# Fitting an antibody to the helices of Pcc1

The target is the transcription factor Pcc1 from Syntrophoarchaeum, and the binder is an antibody Fv, a pair of heavy and light variable domains. Nothing here is measured: every structure and every change in binding is computed.

Target sequence: MKLKIKLTLAERFGRAVSSLEPDNTPNIITSSSEGGITVKFTFDRIASAIASLDDYLSNLRIATEIEELGEE

Starting design: VH: EVQLVESGGGLVQPGGSLRLSCAASGFTLRYSDLHWVRQAPGQGLEWVAYISTLLEIISYADSVKGRFTISADTSKNTAYLQMNSLRAEDTAVYYCARQQFLKEDGQYVSFVGYWGQGTLVTVSS VL: DIQMTQSPSSLSASVGDRVTITCRASQSYVKKLAWYQQKPGKAPKLLIYSATTLQSGVPSRFSGSRSGTDFTLTISSLQPEDFATYYCQQFSFLSGSLTFGQGTKVEIK

A model of the two together, with the target as the first chain:
Amino acid sequence: MKLKIKLTLAERFGRAVSSLEPDNTPNIITSSSEGGITVKFTFDRIASAIASLDDYLSNLRIATEIEELGEE
Amino acid sequence: EVQLVESGGGLVQPGGSLRLSCAASGFTLRYSDLHWVRQAPGQGLEWVAYISTLLEIISYADSVKGRFTISADTSKNTAYLQMNSLRAEDTAVYYCARQQFLKEDGQYVSFVGYWGQGTLVTVSS
Amino acid sequence: DIQMTQSPSSLSASVGDRVTITCRASQSYVKKLAWYQQKPGKAPKLLIYSATTLQSGVPSRFSGSRSGTDFTLTISSLQPEDFATYYCQQFSFLSGSLTFGQGTKVEIK
């Protein structure tokens, strides 16, 4: 069974999401549109999904701080 | 140097309210995540609440949901815990603690590196 | 929900002994575990983060390891100042929470 998870983020996270793209594994696909950023995850197991989402959010937290320090 | 200083603890009757403060220095709350963690006398550590001002995330332990509110005022570099409908089981030393996130040698790490001294809240008739 | 089961609840040991404390995560995806030392009347102090990384200023007799869902804190040669309670802890964005083990009290004797 394949799990598909969609994370929807506000536009202000665009640069942070872009900075993470080189590190994304093939099962993580990002896209941009008016109204926000979409990150799609595909997993074979729910435990892998939870671990990967948690890791992604941790990385996004750090990337967001770096991008906001760069603006100020 | 990084410091966290809790204040606002005291003796309060059941059903009462109390507001705790966590004054931060040596870093800015704008880019920091904070927890409130409590410890009842003779007991272990119990997580209470979390705020990330950067990601605009707030969460609570089930035992305090609906009664406690965490907030931050980045202009004062201070976090707060508003405690309402207090119960005897809320008696504890309340710590604020800084959740840190770093990138070290291409790896992301996180930990709670700094704790305040704690402030005692006693809920008793 | 993530639970951290810590064992033993307490132990007594002599100076110079090797001490081992174990923390078991209820979920296999828990990998970023921290260890804290707390002395009476004091706030917890970080010893180990990311399961194996020693915090700056912490003596090298402390070490951490992981095998699957089992995480271990080891004190290679117990010292009098190591009398304390030790906690494991993990953080998850999905729950937005810290999860602590129940603690292990180490008594020197």

Numbering runs sequentially along each chain, without an antibody scheme. Binder residues are always marked heavy or light; unmarked residues belong to Pcc1.

The starting design lies across a largely helical surface. Its heavy chain covers R61 through E72, with salt bridges from heavy D33 to R61, heavy R30 to E68 and heavy E56 to R12. The light chain meets the stretch from I50 to R61. Each trial mutates the best design so far, called the parent.

## 1. Heavy 108, light 29 and 92

The mutations are Y to F at heavy position 108, Y to V at light 29 and S to G at light 92. The tyrosines touch N59/I62 and I50/A51 respectively, and the serine hydrogen-bonds to D54. Does this variant bind less well?

Prediction: Yes, less well.

No reliable placement emerges. Lost packing or hydrogen bonding could be responsible.

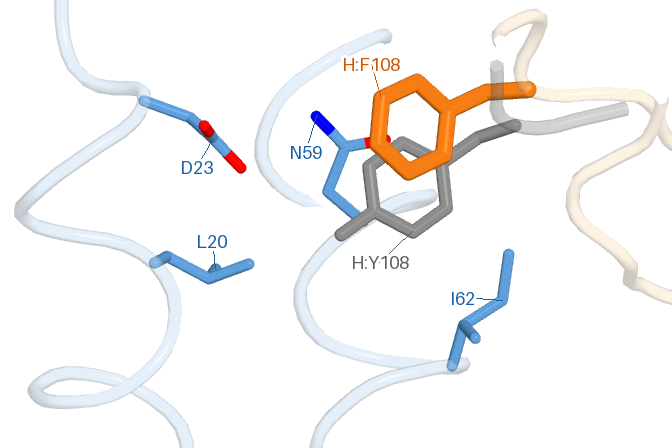
Y to F at heavy 108, overlaid on the parent's pose near N59 and I62, with the old side chain gray, the new orange and target residues blue. These views use one predicted model apiece and draw its polar contacts as dashes; the description keeps to bonds found in a majority of the models.

## 2. Heavy 54 and 103, light 95

This trial makes L to I at heavy position 54, K to R at heavy 103 and S to Y at light 95. The leucine contacts R12, R61, T64, E65 and E68, the lysine grazes I62, and the serine has no regular partner. Does recognition improve?

Prediction: Yes, it improves, and all three carry forward.

Heavy I54 keeps the packing but loses a backbone hydrogen bond to R12. Heavy R103 settles against I62, while heavy Y108 leaves I62 and bonds to D55. This rearrangement may explain the gain.

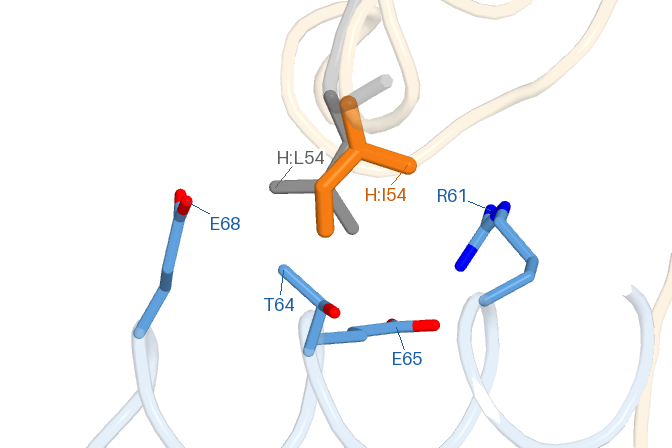
L to I at heavy 54, beside R61, T64, E65 and E68.

## 3. Heavy 52, light 93

Next come S to P at heavy position 52 and F to G at light 93. The serine brushes R61; the phenylalanine rests on L57 and S58, with a backbone bond to D54. What happens to the bound state?

Prediction: It is greatly destabilised.

The variant cannot be placed with confidence. Glycine removes a packing surface, and either mutation could distort its loop.

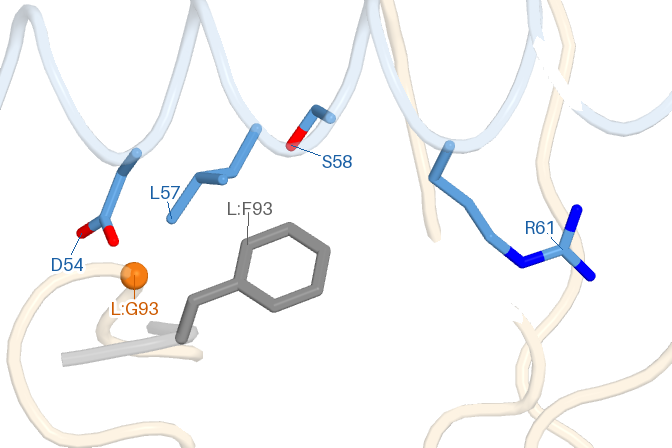
F to G at light 93, overlaid on the parent's pose near D54, L57, S58 and R61.

## 4. Light 93

The same phenylalanine over L57 and S58 now changes alone: F to D at light position 93. Is binding better than the parent's?

Prediction: No, it declines.

The aspartate gains a hydrogen bond to S58 and a salt bridge to R61, but sits close to negatively charged D54. Repulsion and the cost of burying charge probably outweigh those gains. Heavy Y108 also loses D55.

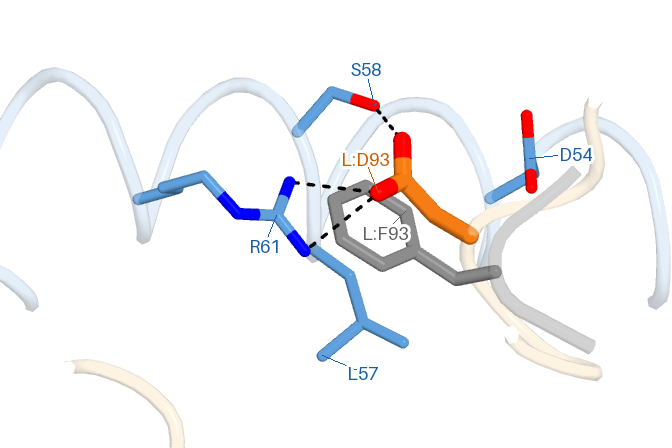
F to D at light 93, among D54, L57, S58 and R61.

## 5. Heavy 108

Heavy Y108 lies against D55 and S58 and hydrogen-bonds to D55. Would Y to S at position 108 loosen the binder's hold?

Prediction: No, the hold tightens, and this becomes the parent.

Serine keeps the hydrogen bond without the ring's packing. The bond may be what matters here, though the contacts do not explain the improvement.

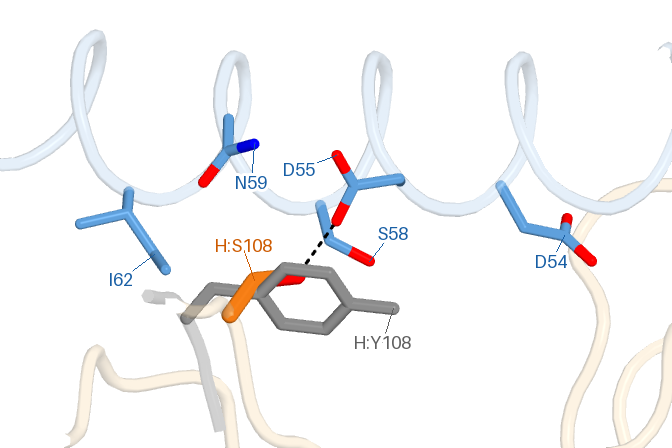
Y to S at heavy 108, near D55, S58 and I62.

## 6. Heavy 33 and 101, light 95

The mutations are D to R at heavy position 33, F to W at heavy 101 and Y to G at light 95. The aspartate pairs with R61, the phenylalanine covers S58, R61 and I62, and the tyrosine now reaches I50. Does this variant bind less well?

Prediction: Yes, far less well.

Its position on Pcc1 is uncertain. Putting a positive charge opposite R61 is a plausible cause, although that mutation is not tested alone.

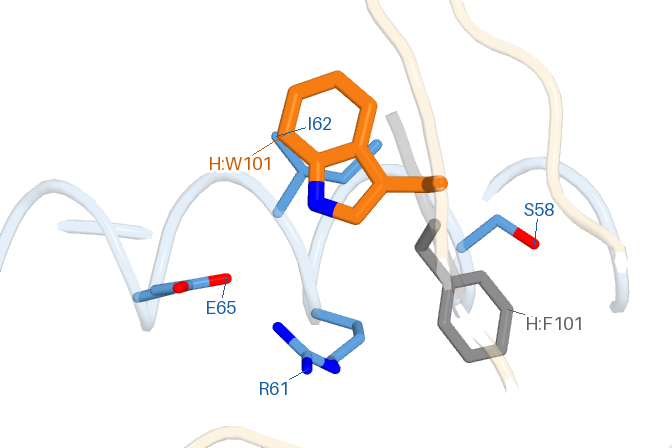
F to W at heavy 101, overlaid on the parent's pose near S58, R61 and I62.

## 7. Heavy 54 and 101, light 92

Here I to V at heavy position 54 joins F to H at heavy 101 and S to Y at light 92. The isoleucine packs against R61, T64 and E65, the phenylalanine against S58, R61 and I62, and the serine bonds to D54. Is Pcc1 recognised better?

Prediction: No, recognition worsens.

Valine loses E65, histidine loses S58, and tyrosine touches D54 without the hydrogen bond. These losses probably add up.

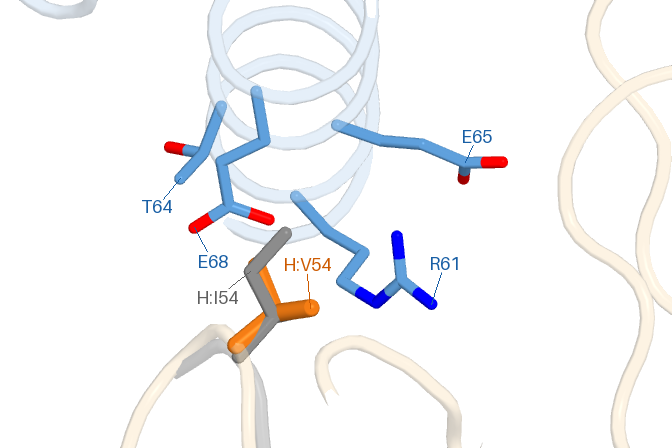
I to V at heavy 54, beside R61, T64 and E65.

## 8. Heavy 108, light 93 and 96

This trial combines S to Y at heavy position 108, F to L at light 93 and G to A at light 96. The serine bonds to D55, the phenylalanine contacts D54, L57 and S58, and the glycine makes no lasting contact. How does the bound state respond?

Prediction: It is stabilised, and all three are kept.

The restored tyrosine keeps the D55 bond and adds packing. Light L93 retains D54 and L57, while neighbouring light L94 now packs against both. Leucine may give its neighbour room, but no single mutation can be credited.

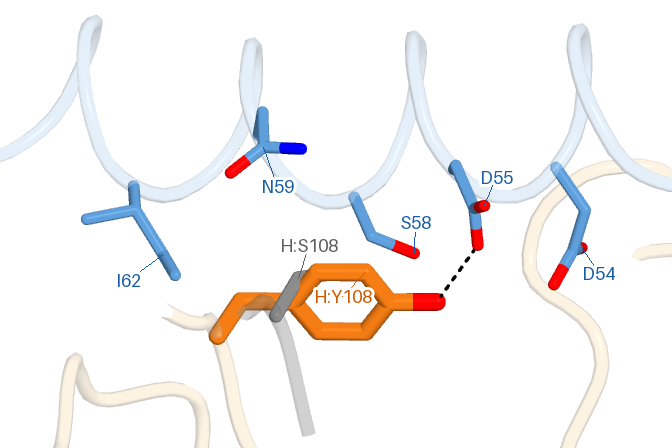
S to Y at heavy 108, near D55, S58 and I62.

## 9. Heavy 31 and 33, light 29

The mutations are Y to R at heavy position 31, D to N at heavy 33 and Y to G at light 29. Heavy Y31 spans R61, E65, L69 and E72, the aspartate pairs with R61, and light Y29 covers I50 and A51. Has binding improved?

Prediction: No, it declines sharply.

No dependable pose results. Removing two rings and the charge facing R61 likely undermines both chains' contacts.

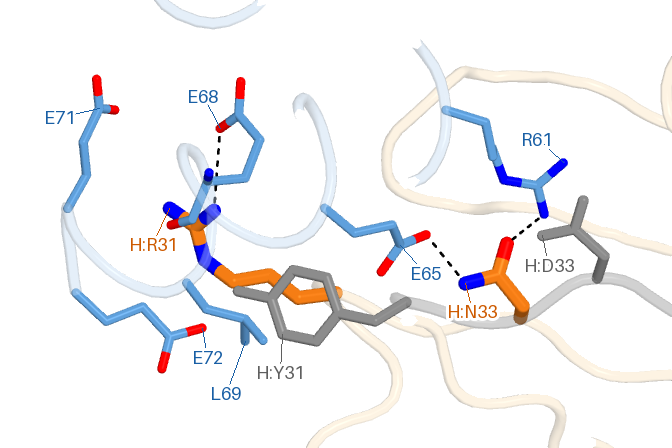
Y to R at heavy 31 and D to N at heavy 33, with R61, E65, L69 and E72.

## 10. Light 94

Light L94 nestles among I50, L53, D54 and L57. Would L to G at position 94 loosen the hold?

Prediction: Yes, it loosens.

The backbone bond to D54 survives, but this position's packing disappears. The mostly hydrophobic patch appears to need a side chain covering it.

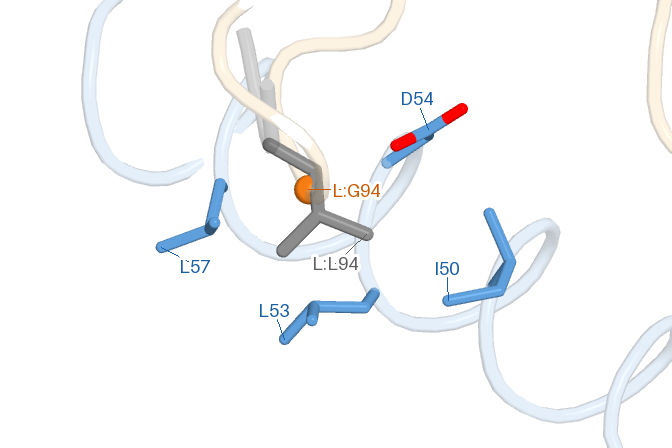
L to G at light 94, facing I50, L53, D54 and L57.

## 11. Heavy 31 and 52, light 29

Now Y to K at heavy position 31 accompanies S to D at heavy 52 and Y to L at light 29. Heavy Y31 packs against E65 and L69 and bonds to R61 and E72, the serine skims R61, and light Y29 covers I50 and A51. Does this variant bind less well?

Prediction: Yes, less well.

Aspartate gains a salt bridge to R61, and leucine keeps I50 and A51 while adding D54. Lysine, however, makes only glancing contacts despite the nearby glutamates, suggesting that charge cannot replace the ring's fit.

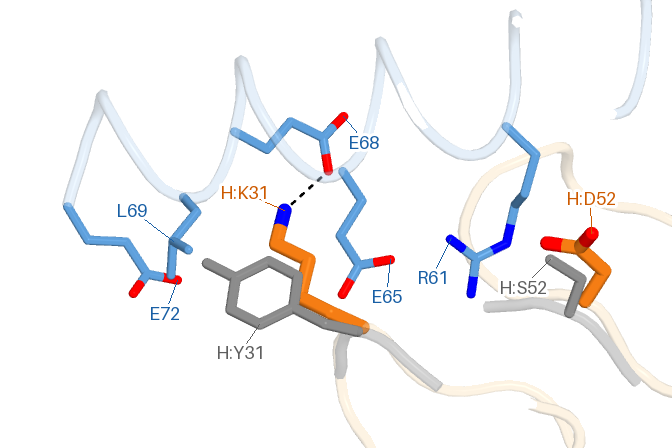
Y to K at heavy 31 and S to D at heavy 52, with R61, E65, L69 and E72.

## 12. Heavy 31, light 29 and 93

The same tyrosines change again, Y to G at heavy position 31 and Y to F at light 29, alongside L to F at light 93, which contacts D54 and L57. Does recognition improve?

Prediction: No, it worsens.

Both phenylalanines add contacts, but glycine keeps only the backbone bond to R61. Losing E65, L69 and E72 may be decisive, though the salt bridge from heavy E56 to R12 also goes.

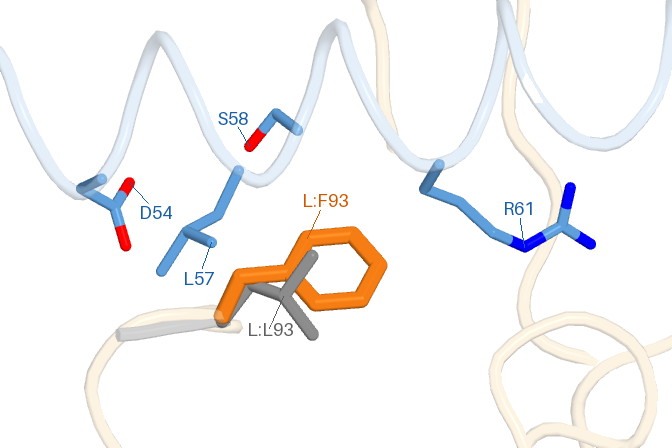
L to F at light 93, among D54, L57, S58 and R61.

## 13. Heavy 55, light 28 and 94

The mutations are L to T at heavy position 55, S to Q at light 28 and L to M at light 94. Heavy L55 leans on F13 and R61, the serine grazes A47, and light L94 covers I50, L53, D54 and L57. What happens to the bound state?

Prediction: It is strongly destabilised.

Threonine gains a backbone bond to R12 but loses F13, methionine no longer packs against D54 or L57, and glutamine still only grazes A47. Poorer hydrophobic fit on both chains is the likely cost.

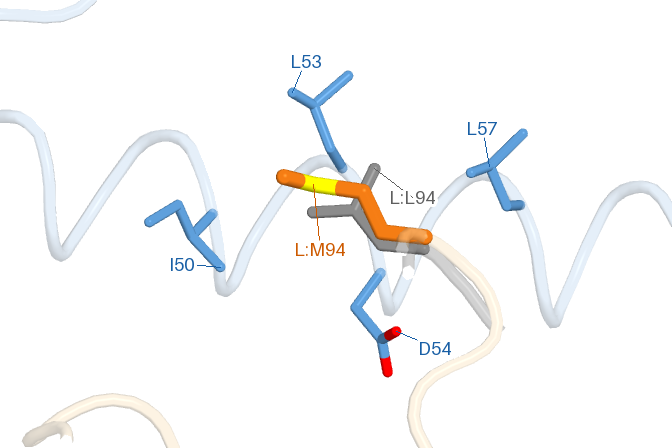
L to M at light 94, facing I50, L53, D54 and L57.

## 14. Heavy 99 and 102

This trial pairs Q to H at heavy position 99 with L to G at heavy 102. The glutamine has no consistent contact with Pcc1, and the leucine just brushes I62. Is binding better than the parent's?

Prediction: Yes, it improves, and both carry forward.

The contacts are essentially unchanged and offer no explanation. An effect on loop shape is possible.

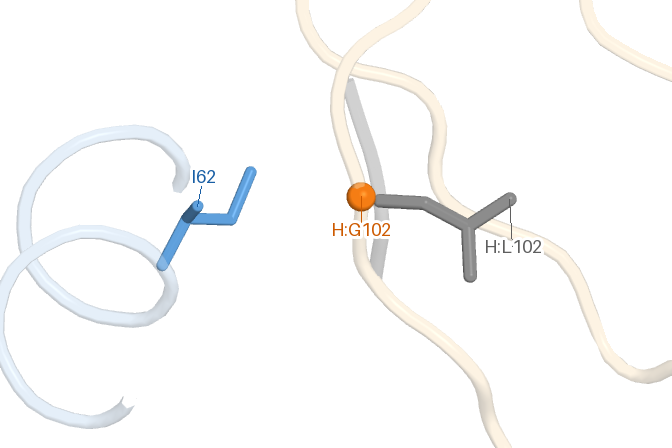
L to G at heavy 102, near I62.

## 15. Heavy 102

Heavy G102 scarcely reaches I62. Would G to V at position 102 loosen the hold?

Prediction: Yes, it loosens.

Valine gains nothing at I62, while heavy Y108 and light K31 lose their bonds to D55. A bulky side chain here may hinder the loop's preferred shape.

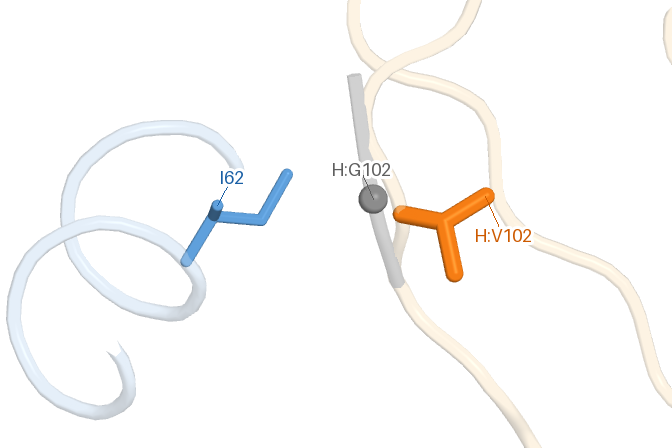
G to V at heavy 102, near I62.

## What Pcc1 wants from a binder

The best design comes from trial 14 and is predicted to bind far better than the start, with a confidently modelled interface. It carries heavy I54, H99, G102 and R103, and light L93, Y95 and A96.

Final design: VH: EVQLVESGGGLVQPGGSLRLSCAASGFTLRYSDLHWVRQAPGQGLEWVAYISTILEIISYADSVKGRFTISADTSKNTAYLQMNSLRAEDTAVYYCARHQFGREDGQYVSFVGYWGQGTLVTVSS VL: DIQMTQSPSSLSASVGDRVTITCRASQSYVKKLAWYQQKPGKAPKLLIYSATTLQSGVPSRFSGSRSGTDFTLTISSLQPEDFATYYCQQFSLLYASLTFGQGTKVEIK

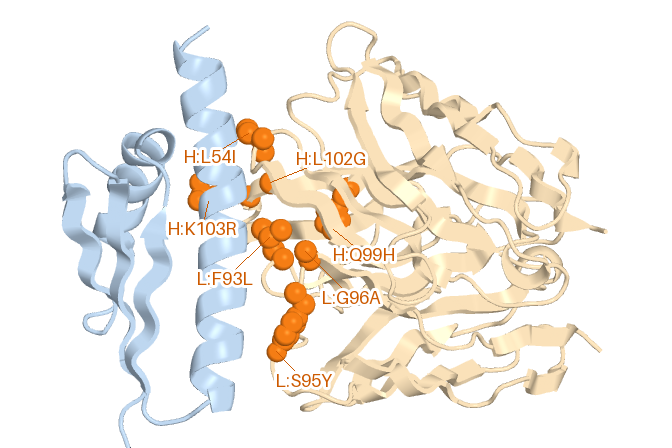
The final complex, with Pcc1 pale blue, the binder pale orange and side chains that differ from the start as orange spheres.

The predictions favor close hydrophobic cover: leucine at light 94 over I50, L53 and L57, with a nonpolar neighbour at light 93. Combined mutations also point to leucine at heavy 55 against F13, isoleucine at heavy 54 along T64 and E65, phenylalanine at heavy 101 on R61 and I62, and tyrosine at heavy 31 reaching L69 and E72.

Around that packing, they favor matched polar partners: aspartate at heavy 33 for R61, serine at light 92 for D54, and a hydroxyl at heavy 108, from serine or tyrosine, for D55. Heavy 102 does best as glycine.

They disfavor an acid at light 93 beside D54, glycine in place of a packing side chain, and, more tentatively, a positive residue replacing heavy Y31 or heavy D33. On this surface, a new salt bridge is not expected to make up for lost hydrophobic fit.